# Shaping a minibinder for primosomal replication protein N

How can a helical binder grip a surface where small nonpolar patches lie among charged side chains and exposed backbone? Covering the patches is favourable, but burying a polar group without a partner is costly. This is the problem posed by the strands and loops of primosomal replication protein N from Gammaproteobacteria.

Target sequence: MDNRLLIAGIVARRPETRTSPAGIPITRFTLRHQSQRPEAGLNRRVECSLQVVVCGHELGRAIKGLQEGEAVRVAGFLSRADHRNSEATLALHAERIERLQPQVAVDEQMTGD

Starting binder, 77 residues: SLSAEAKEIIRLYLFAAEHMVSRIESSKDGKPSPSQIKAMKRERSQLRALLKQKGVSKETKRKLRRYVKIYSRLLAQ

Backbone model:
């Protein structure tokens, strides 16, 4: 049964990491997304915030040192964020995280590239 | 010229700068926290590097320069 989301955004606040009783690291952060999308003949500004949950040693190492303001692309599945709080509703459980680095101009002599 | 992905990444870093300034300005004392200071120093370097990138529009460069100035002011206090 399909449940897959791919979304890019920024880390809105400092991520928080805890360790489960089984010794598994769990990091949580808010991803803030902004884009523009065609919809019903209009170009609409889209903004949303989504909690990201990162479980496990491999993914935990990949996001070590992740800070507020970093740009990321996250792939994973949606689940309820809090069992008791239906208003806070969804979290994205990460299966892949890509940290997006800005490109740097090498020199003023970039003609012909 | 810049790829579509490069343009999107620049836009995300401008969005990150806008977000950081808003977070600091809405705080109780208007000053960055220790963790925000660390992030801002890294981000300012990234914004400066983007100013050197070929194919960046005049409007985008103006925004990058503005945020570098704002970051420098906030970090100096």
């Amino acid at each position: 049964m399909d449940n897959r989301l791919l979304i890019a955004g920024i880390v809105a606040r400092r991520p928080e990491t805890r360790t489960s009783p089984a010794g598994i690291p769990i990091t949580r952060f808010t991803l803030r997304h902004q884009s523009q999308r065609p919809e019903a003949g209009l170009n609409r500004r889209v903004e949303c915030s989504l909690q990201v949950v990162v479980c496990g040693h491999e993914l935990g190492r990949a996001i070590k040192g992740l800070q507020e303001g970093e740009a990321v692309r996250v792939a994973g599945f949606l689940s309820r964020a809090d069992h008791r709080n239906s208003e806070a509703t969804l979290a994205l459980h990460a299966e892949r995280i890509e940290r997006l680095q800005p490109q740097v101009a090498v020199d003023e002599q970039m003609t012909g590239d | 010229s810049l790829s579509a992905e490069a343009k999107e990444i620049i836009r995300l870093y401008l969005f990150a700068a806008e977000h950081m300034v808003s977070r600091i300005e809405s705080s109780k004392d208007g000053k960055p926290s220790p963790s925000q200071i660390k992030a801002m120093k890294r981000e300012r370097s990234q914004l400066r590097a983007l100013l050197k990138q070929k194919g960046v529009s005049k409007e985008t460069k103006r925004k990058l320069r503005r945020y570098v100035k704002i970051y420098s002011r906030l970090l100096a206090q």

All structures and outcomes here are computed, and none comes from an assay. Each round alters the template, the best design so far, and substitutions carry forward only when the variant outperforms it.

## Round 1

How do Y13L, E18D and Q36I affect the bound state?

Result: It is predicted to be greatly destabilised. Binder Y13 packs against target A71 and P102 and hydrogen-bonds to the backbone of L100. Leucine keeps only the P102 contact, and the pose shifts. Binder E18 and Q36 contribute little contact, making tyrosine's loss the likeliest cause.

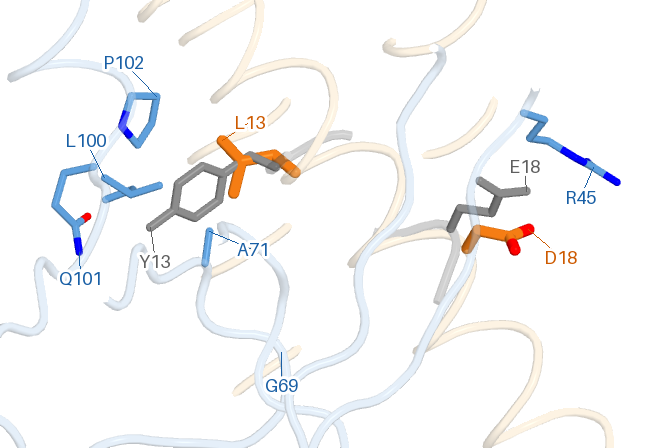
Y13L and E18D near target R45, A71, L100 and P102, with old side chains gray, new ones orange and target residues blue. In every panel, a dashed line is a polar contact in that particular model; the text follows the consensus of the predictions, so the two can differ.

## Round 2

Is the L12E, Q46M, L50Y variant better, worse or tied?

Result: Far worse in prediction, with no reliable pose. Binder L12 covers target G9 and A71, while binder Q46 and L50 meet target P102. Glutamate probably suits that nonpolar strand patch poorly.

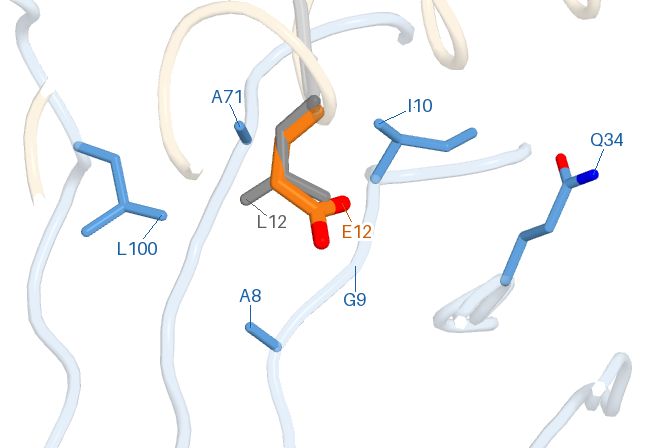
L12E beside target G9, I10 and A71.

## Round 3

Is the effect of I9L, H19D and R23K on affinity positive, negative or null?

Result: Strongly negative, as modelled, leaving placement uncertain. Binder I9 touches target P102, binder H19 hydrogen-bonds to target R32 and the A12 backbone, and binder R23 pairs with target E68. Aspartate's side chain normally cannot donate a hydrogen bond, which may matter here.

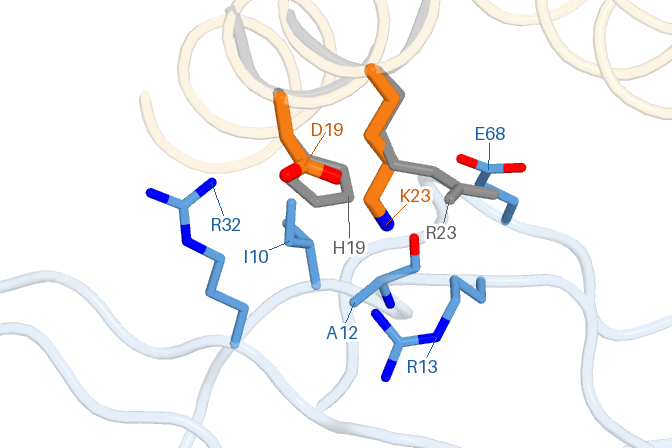
H19D and R23K laid onto the template's pose, near target A12, R13, R32 and E68.

## Round 4

Tighter or looser binding after A16V and E43V?

Result: Looser, by prediction. Binder V16 meets target I10 and G69 as alanine does, but binder V43 nearly loses glutamate's contact with G69. Branched valines may fit awkwardly so close to the target's backbone.

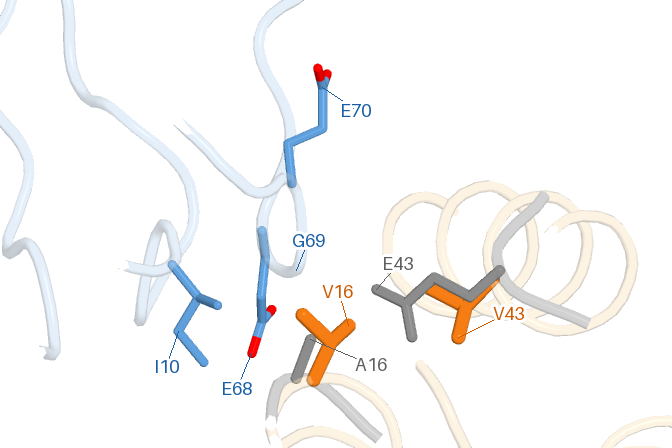
A16V and E43V beside target I10 and G69.

## Round 5

Do L12E and M20R make a stronger or weaker candidate?

Result: Much weaker, it seems, with no dependable modelled pose. Binder M20 lies against target E68, a plausible partner for arginine. The failure shared with round 2 points instead toward the charge at binder position 12.

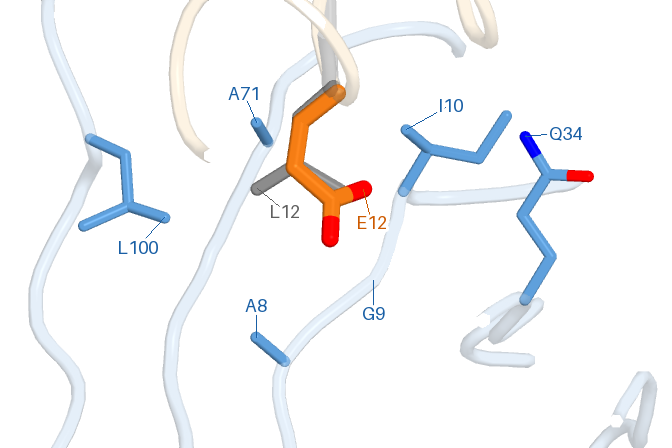
L12E near target A8, G9 and A71.

## Round 6

What do E5F and R11W do to the bound state?

Result: They greatly destabilise it in the model, and no clear pose emerges. Binder E5 sits near the like charge of target E98, while binder R11 hydrogen-bonds to target Q34, including its backbone. Tryptophan probably cannot reproduce arginine's bonding.

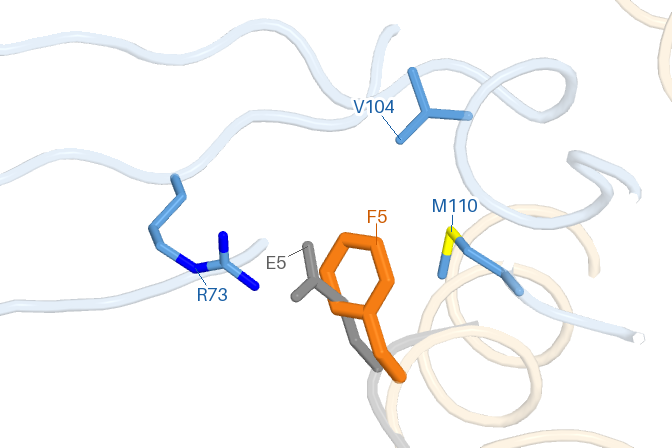
E5F near target R73, V104 and M110.

## Round 7

Better, worse or a tie for F15N with E18S?

Result: Far worse, as computed, without a trustworthy pose. Binder F15 spreads across target I10, R32 and Q34, whereas binder E18 has no lasting partner. Small, polar asparagine likely covers too little of that surface.

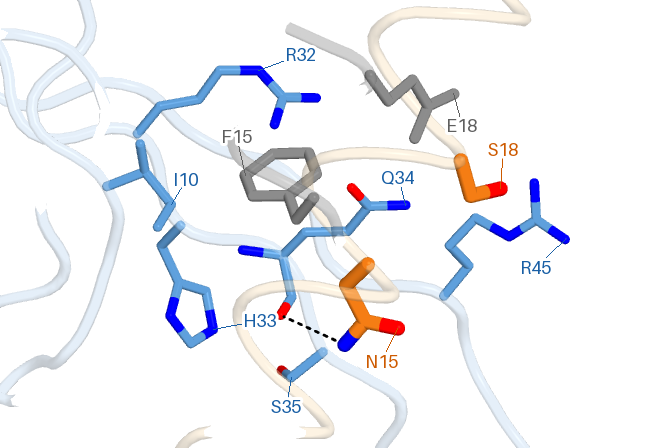
F15N and E18S near target I10, R32, Q34 and R45.

## Round 8

Do R11E, Q36V and L50F affect affinity positively, negatively or not at all?

Result: Negatively, by prediction. Binder F50 still meets target P102, and V36 gives up only a faint contact. Binder E11 loses arginine's hydrogen bonds to target Q34, a plausible cost.

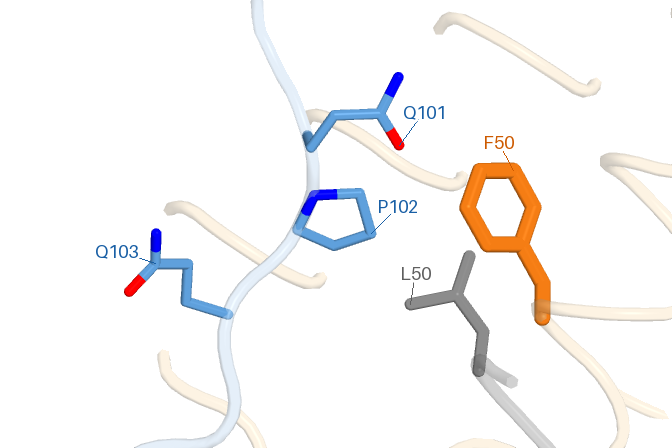
L50F beside target Q101, P102 and Q103.

## Round 9

Is binding tighter or looser with L12H and S35A?

Result: Much looser in prediction, with placement unresolved. Binder S35 only brushes target R14, so suspicion falls on position 12. Even uncharged, a polar ring may be a poor cover for target G9 and A71.

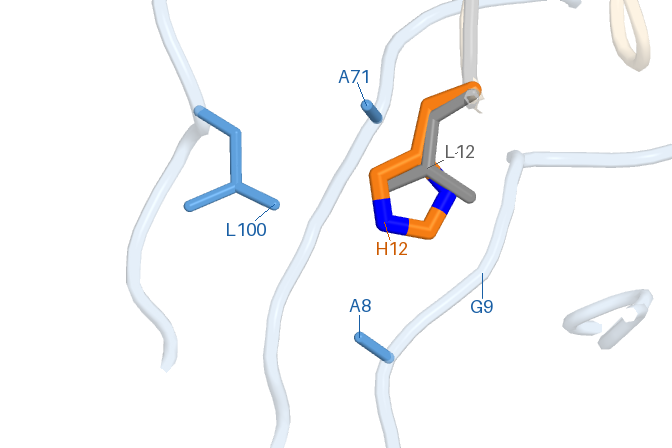
L12H beside target G9 and A71.

## Round 10

Is the R23E, Q53F variant a stronger or weaker candidate?

Result: Much weaker, the model suggests. Binder E23 loses arginine's salt bridge to target E68 and its packing against R13. Binder F53 meets target P102 and A105 but forfeits glutamine's hydrogen bonds to Q103 and the V104 backbone. Either change could contribute.

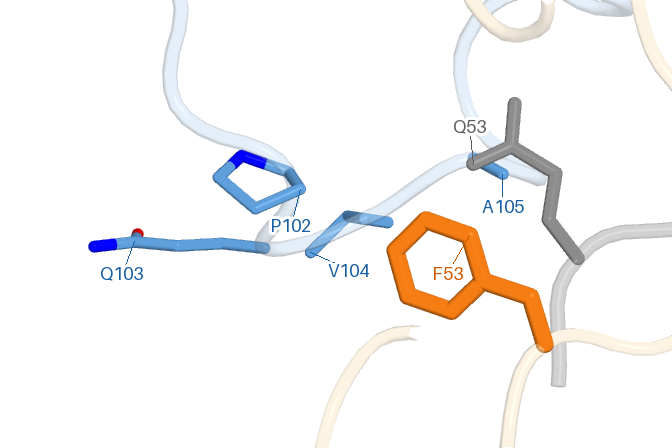
Q53F beside target P102 through A105.

## Round 11

How does the bound state respond to E18P and K54R?

Result: It is predicted to be severely destabilised, with no convincing pose. Neither binder position makes much contact, but proline lacks a backbone NH and probably distorts the first helix between binder F15 and H19.

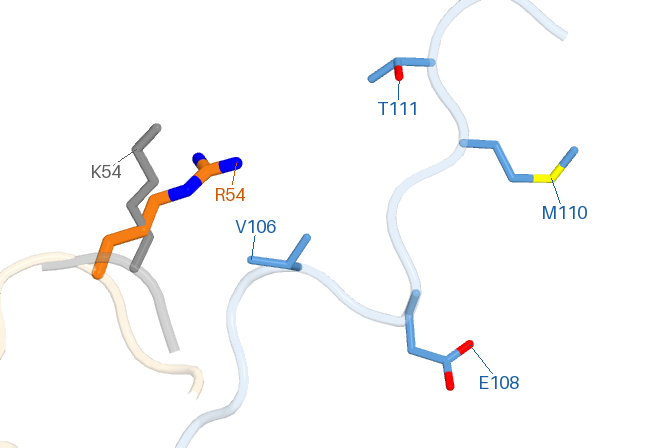
K54R near target V106, E108 and M110.

## Round 12

Do Y13I, F15V and Q36H come out better, worse or tied?

Result: Far worse in the calculation, which finds no secure pose. Binder Y13 spans target A71 and P102, and binder F15 covers target I10. Shorter, branched replacements probably underfill both sites.

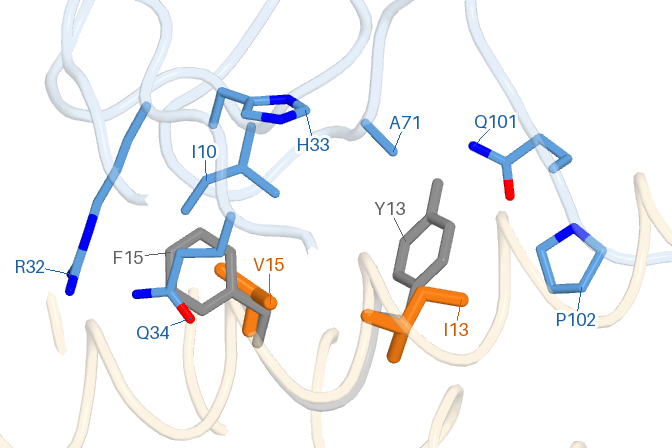
F15V and Y13I near target I10, R32, A71 and P102.

## Round 13

Positive, negative or null for affinity with F15L and Q53V?

Result: About null, as predicted. In a shifted pose, binder L15 keeps target I10 and Q34 and trades R32 for H33. Binder V53 loses glutamine's hydrogen bonds but packs against target A105 and V106. Both original residues appear replaceable, at least together.

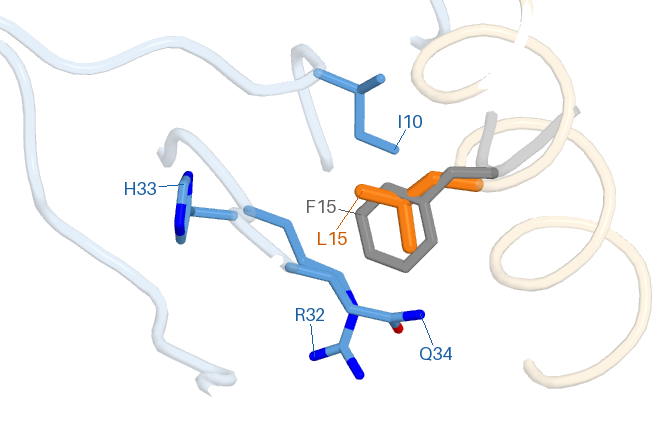
F15L beside target I10, R32, H33 and Q34.

## Round 14

Do E5M and K54Y tighten or loosen binding?

Result: They are expected to loosen it. Binder M5 escapes repulsion from target E98 and reaches V104, while binder Y54 loses lysine's faint touch on target A105. These contacts do not explain the decline.

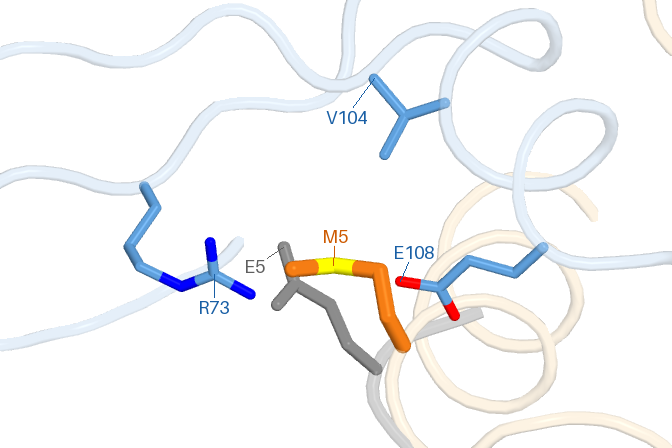
E5M near target R73, V104 and E108.

## Round 15

Stronger or weaker candidate after E5D and Y13F?

Result: Weaker, it seems from the model. Binder D5 has no stable contact. Binder F13 still covers target A71 and P102 but loses the hydrogen bond to the L100 backbone, suggesting that tyrosine's hydroxyl matters.

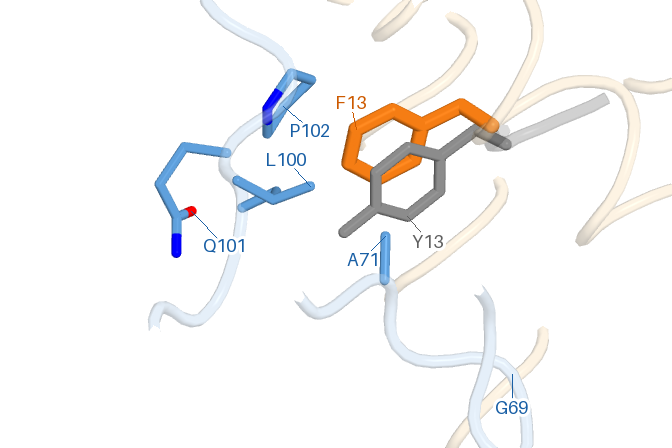
Y13F beside target A71, L100, Q101 and P102.

## Round 16

What is the impact of E5S, Q36Y and R42E on the bound state?

Result: Predicted destabilisation. Binder S5 has no regular partner, and binder Y36 gains a hydrogen bond to target E68. Binder E42 loses arginine's hydrogen bond to target Q67 and packing against E70. Acid beside this acidic loop may be unfavourable.

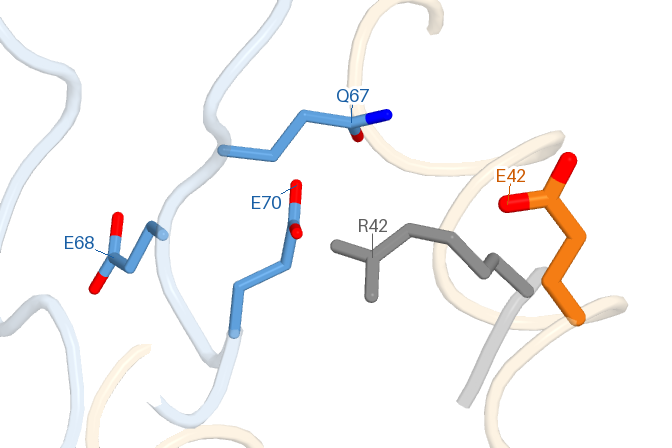
R42E beside target Q67, E68 and E70.

## Round 17

Better, worse or a tie for A16G with H19N?

Result: Better in prediction, so both enter the template. Binder G16 only grazes target I10 and G69. Binder N19 keeps histidine's hydrogen bonds to target R32 and the A12 backbone; unlike aspartate, its amide can both donate and accept. Binder R42 trades target Q67 for a salt bridge with E70. Smaller side chains may let the helix settle more comfortably, though neither substitution is tested alone.

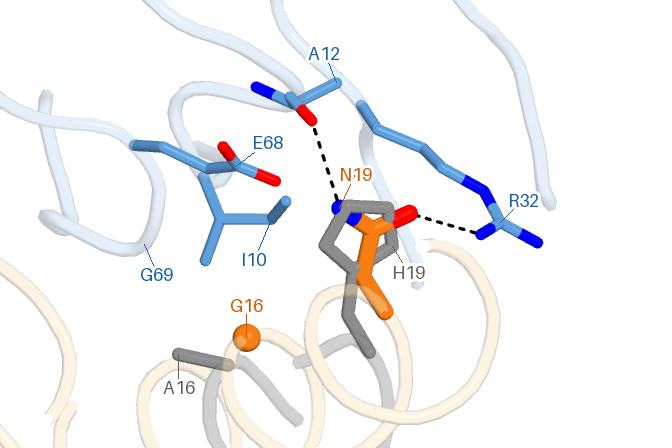
H19N and A16G near target I10, A12, R32 and G69.

## Round 18

Is the effect of A6M, R42K and Q46M on affinity positive, negative or null?

Result: Positive, as computed, and all three are kept. Binder M6 reaches target P102 and Q103, where alanine has no steady contact, and binder M46 keeps glutamine's packing on P102. Binder K42 loses the salt bridge to target E70 and remains near positive R99. Extra nonpolar cover around the proline may outweigh that loss, but the credit is shared.

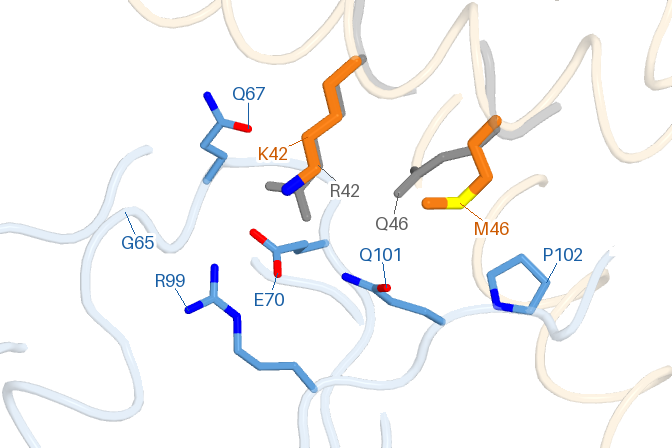
R42K and Q46M near target E70, R99 and P102.

## What does this target want?

The best design carries A6M, A16G, H19N, R42K and Q46M. It is predicted to bind far better than the start, with a confidently modelled interface.

Final sequence: SLSAEMKEIIRLYLFGAENMVSRIESSKDGKPSPSQIKAMKKERSMLRALLKQKGVSKETKRKLRRYVKIYSRLLAQ

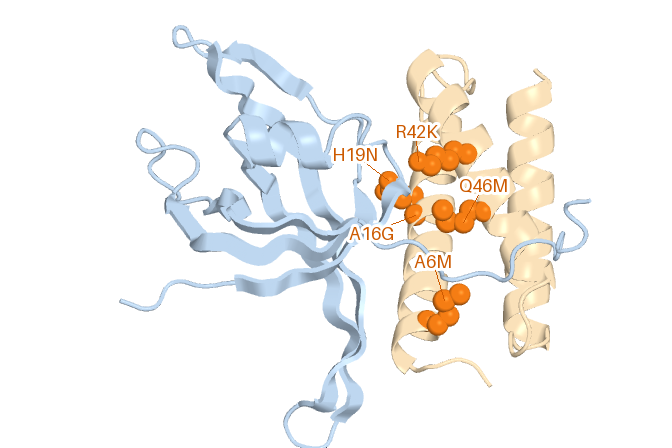
The final complex, with target pale blue, binder pale orange and side chains changed from the start as orange spheres.

Most rounds combine effects that cannot be separated, so these preferences are inferences. The predictions favor a nonpolar core: binder L12 over target G9 and A71, phenylalanine or perhaps leucine at binder position 15 over target I10, and binder M6, I9, M46 and L50 around target P102. Binder Y13 supplies both a ring for packing and hydrogen bonds to the target backbone at A71 and L100.

Around that core, they favor matched polar partners: binder R11 for target Q34, binder N19 for target R32 and the A12 backbone, and binder R23 for target E68. Binder position 16 seems best kept tiny.

On the binder, the predictions argue against polar residues at 12, shortened side chains at 13, small ones at 15, acids at 11, 19, 23 and 42, and proline within the first helix.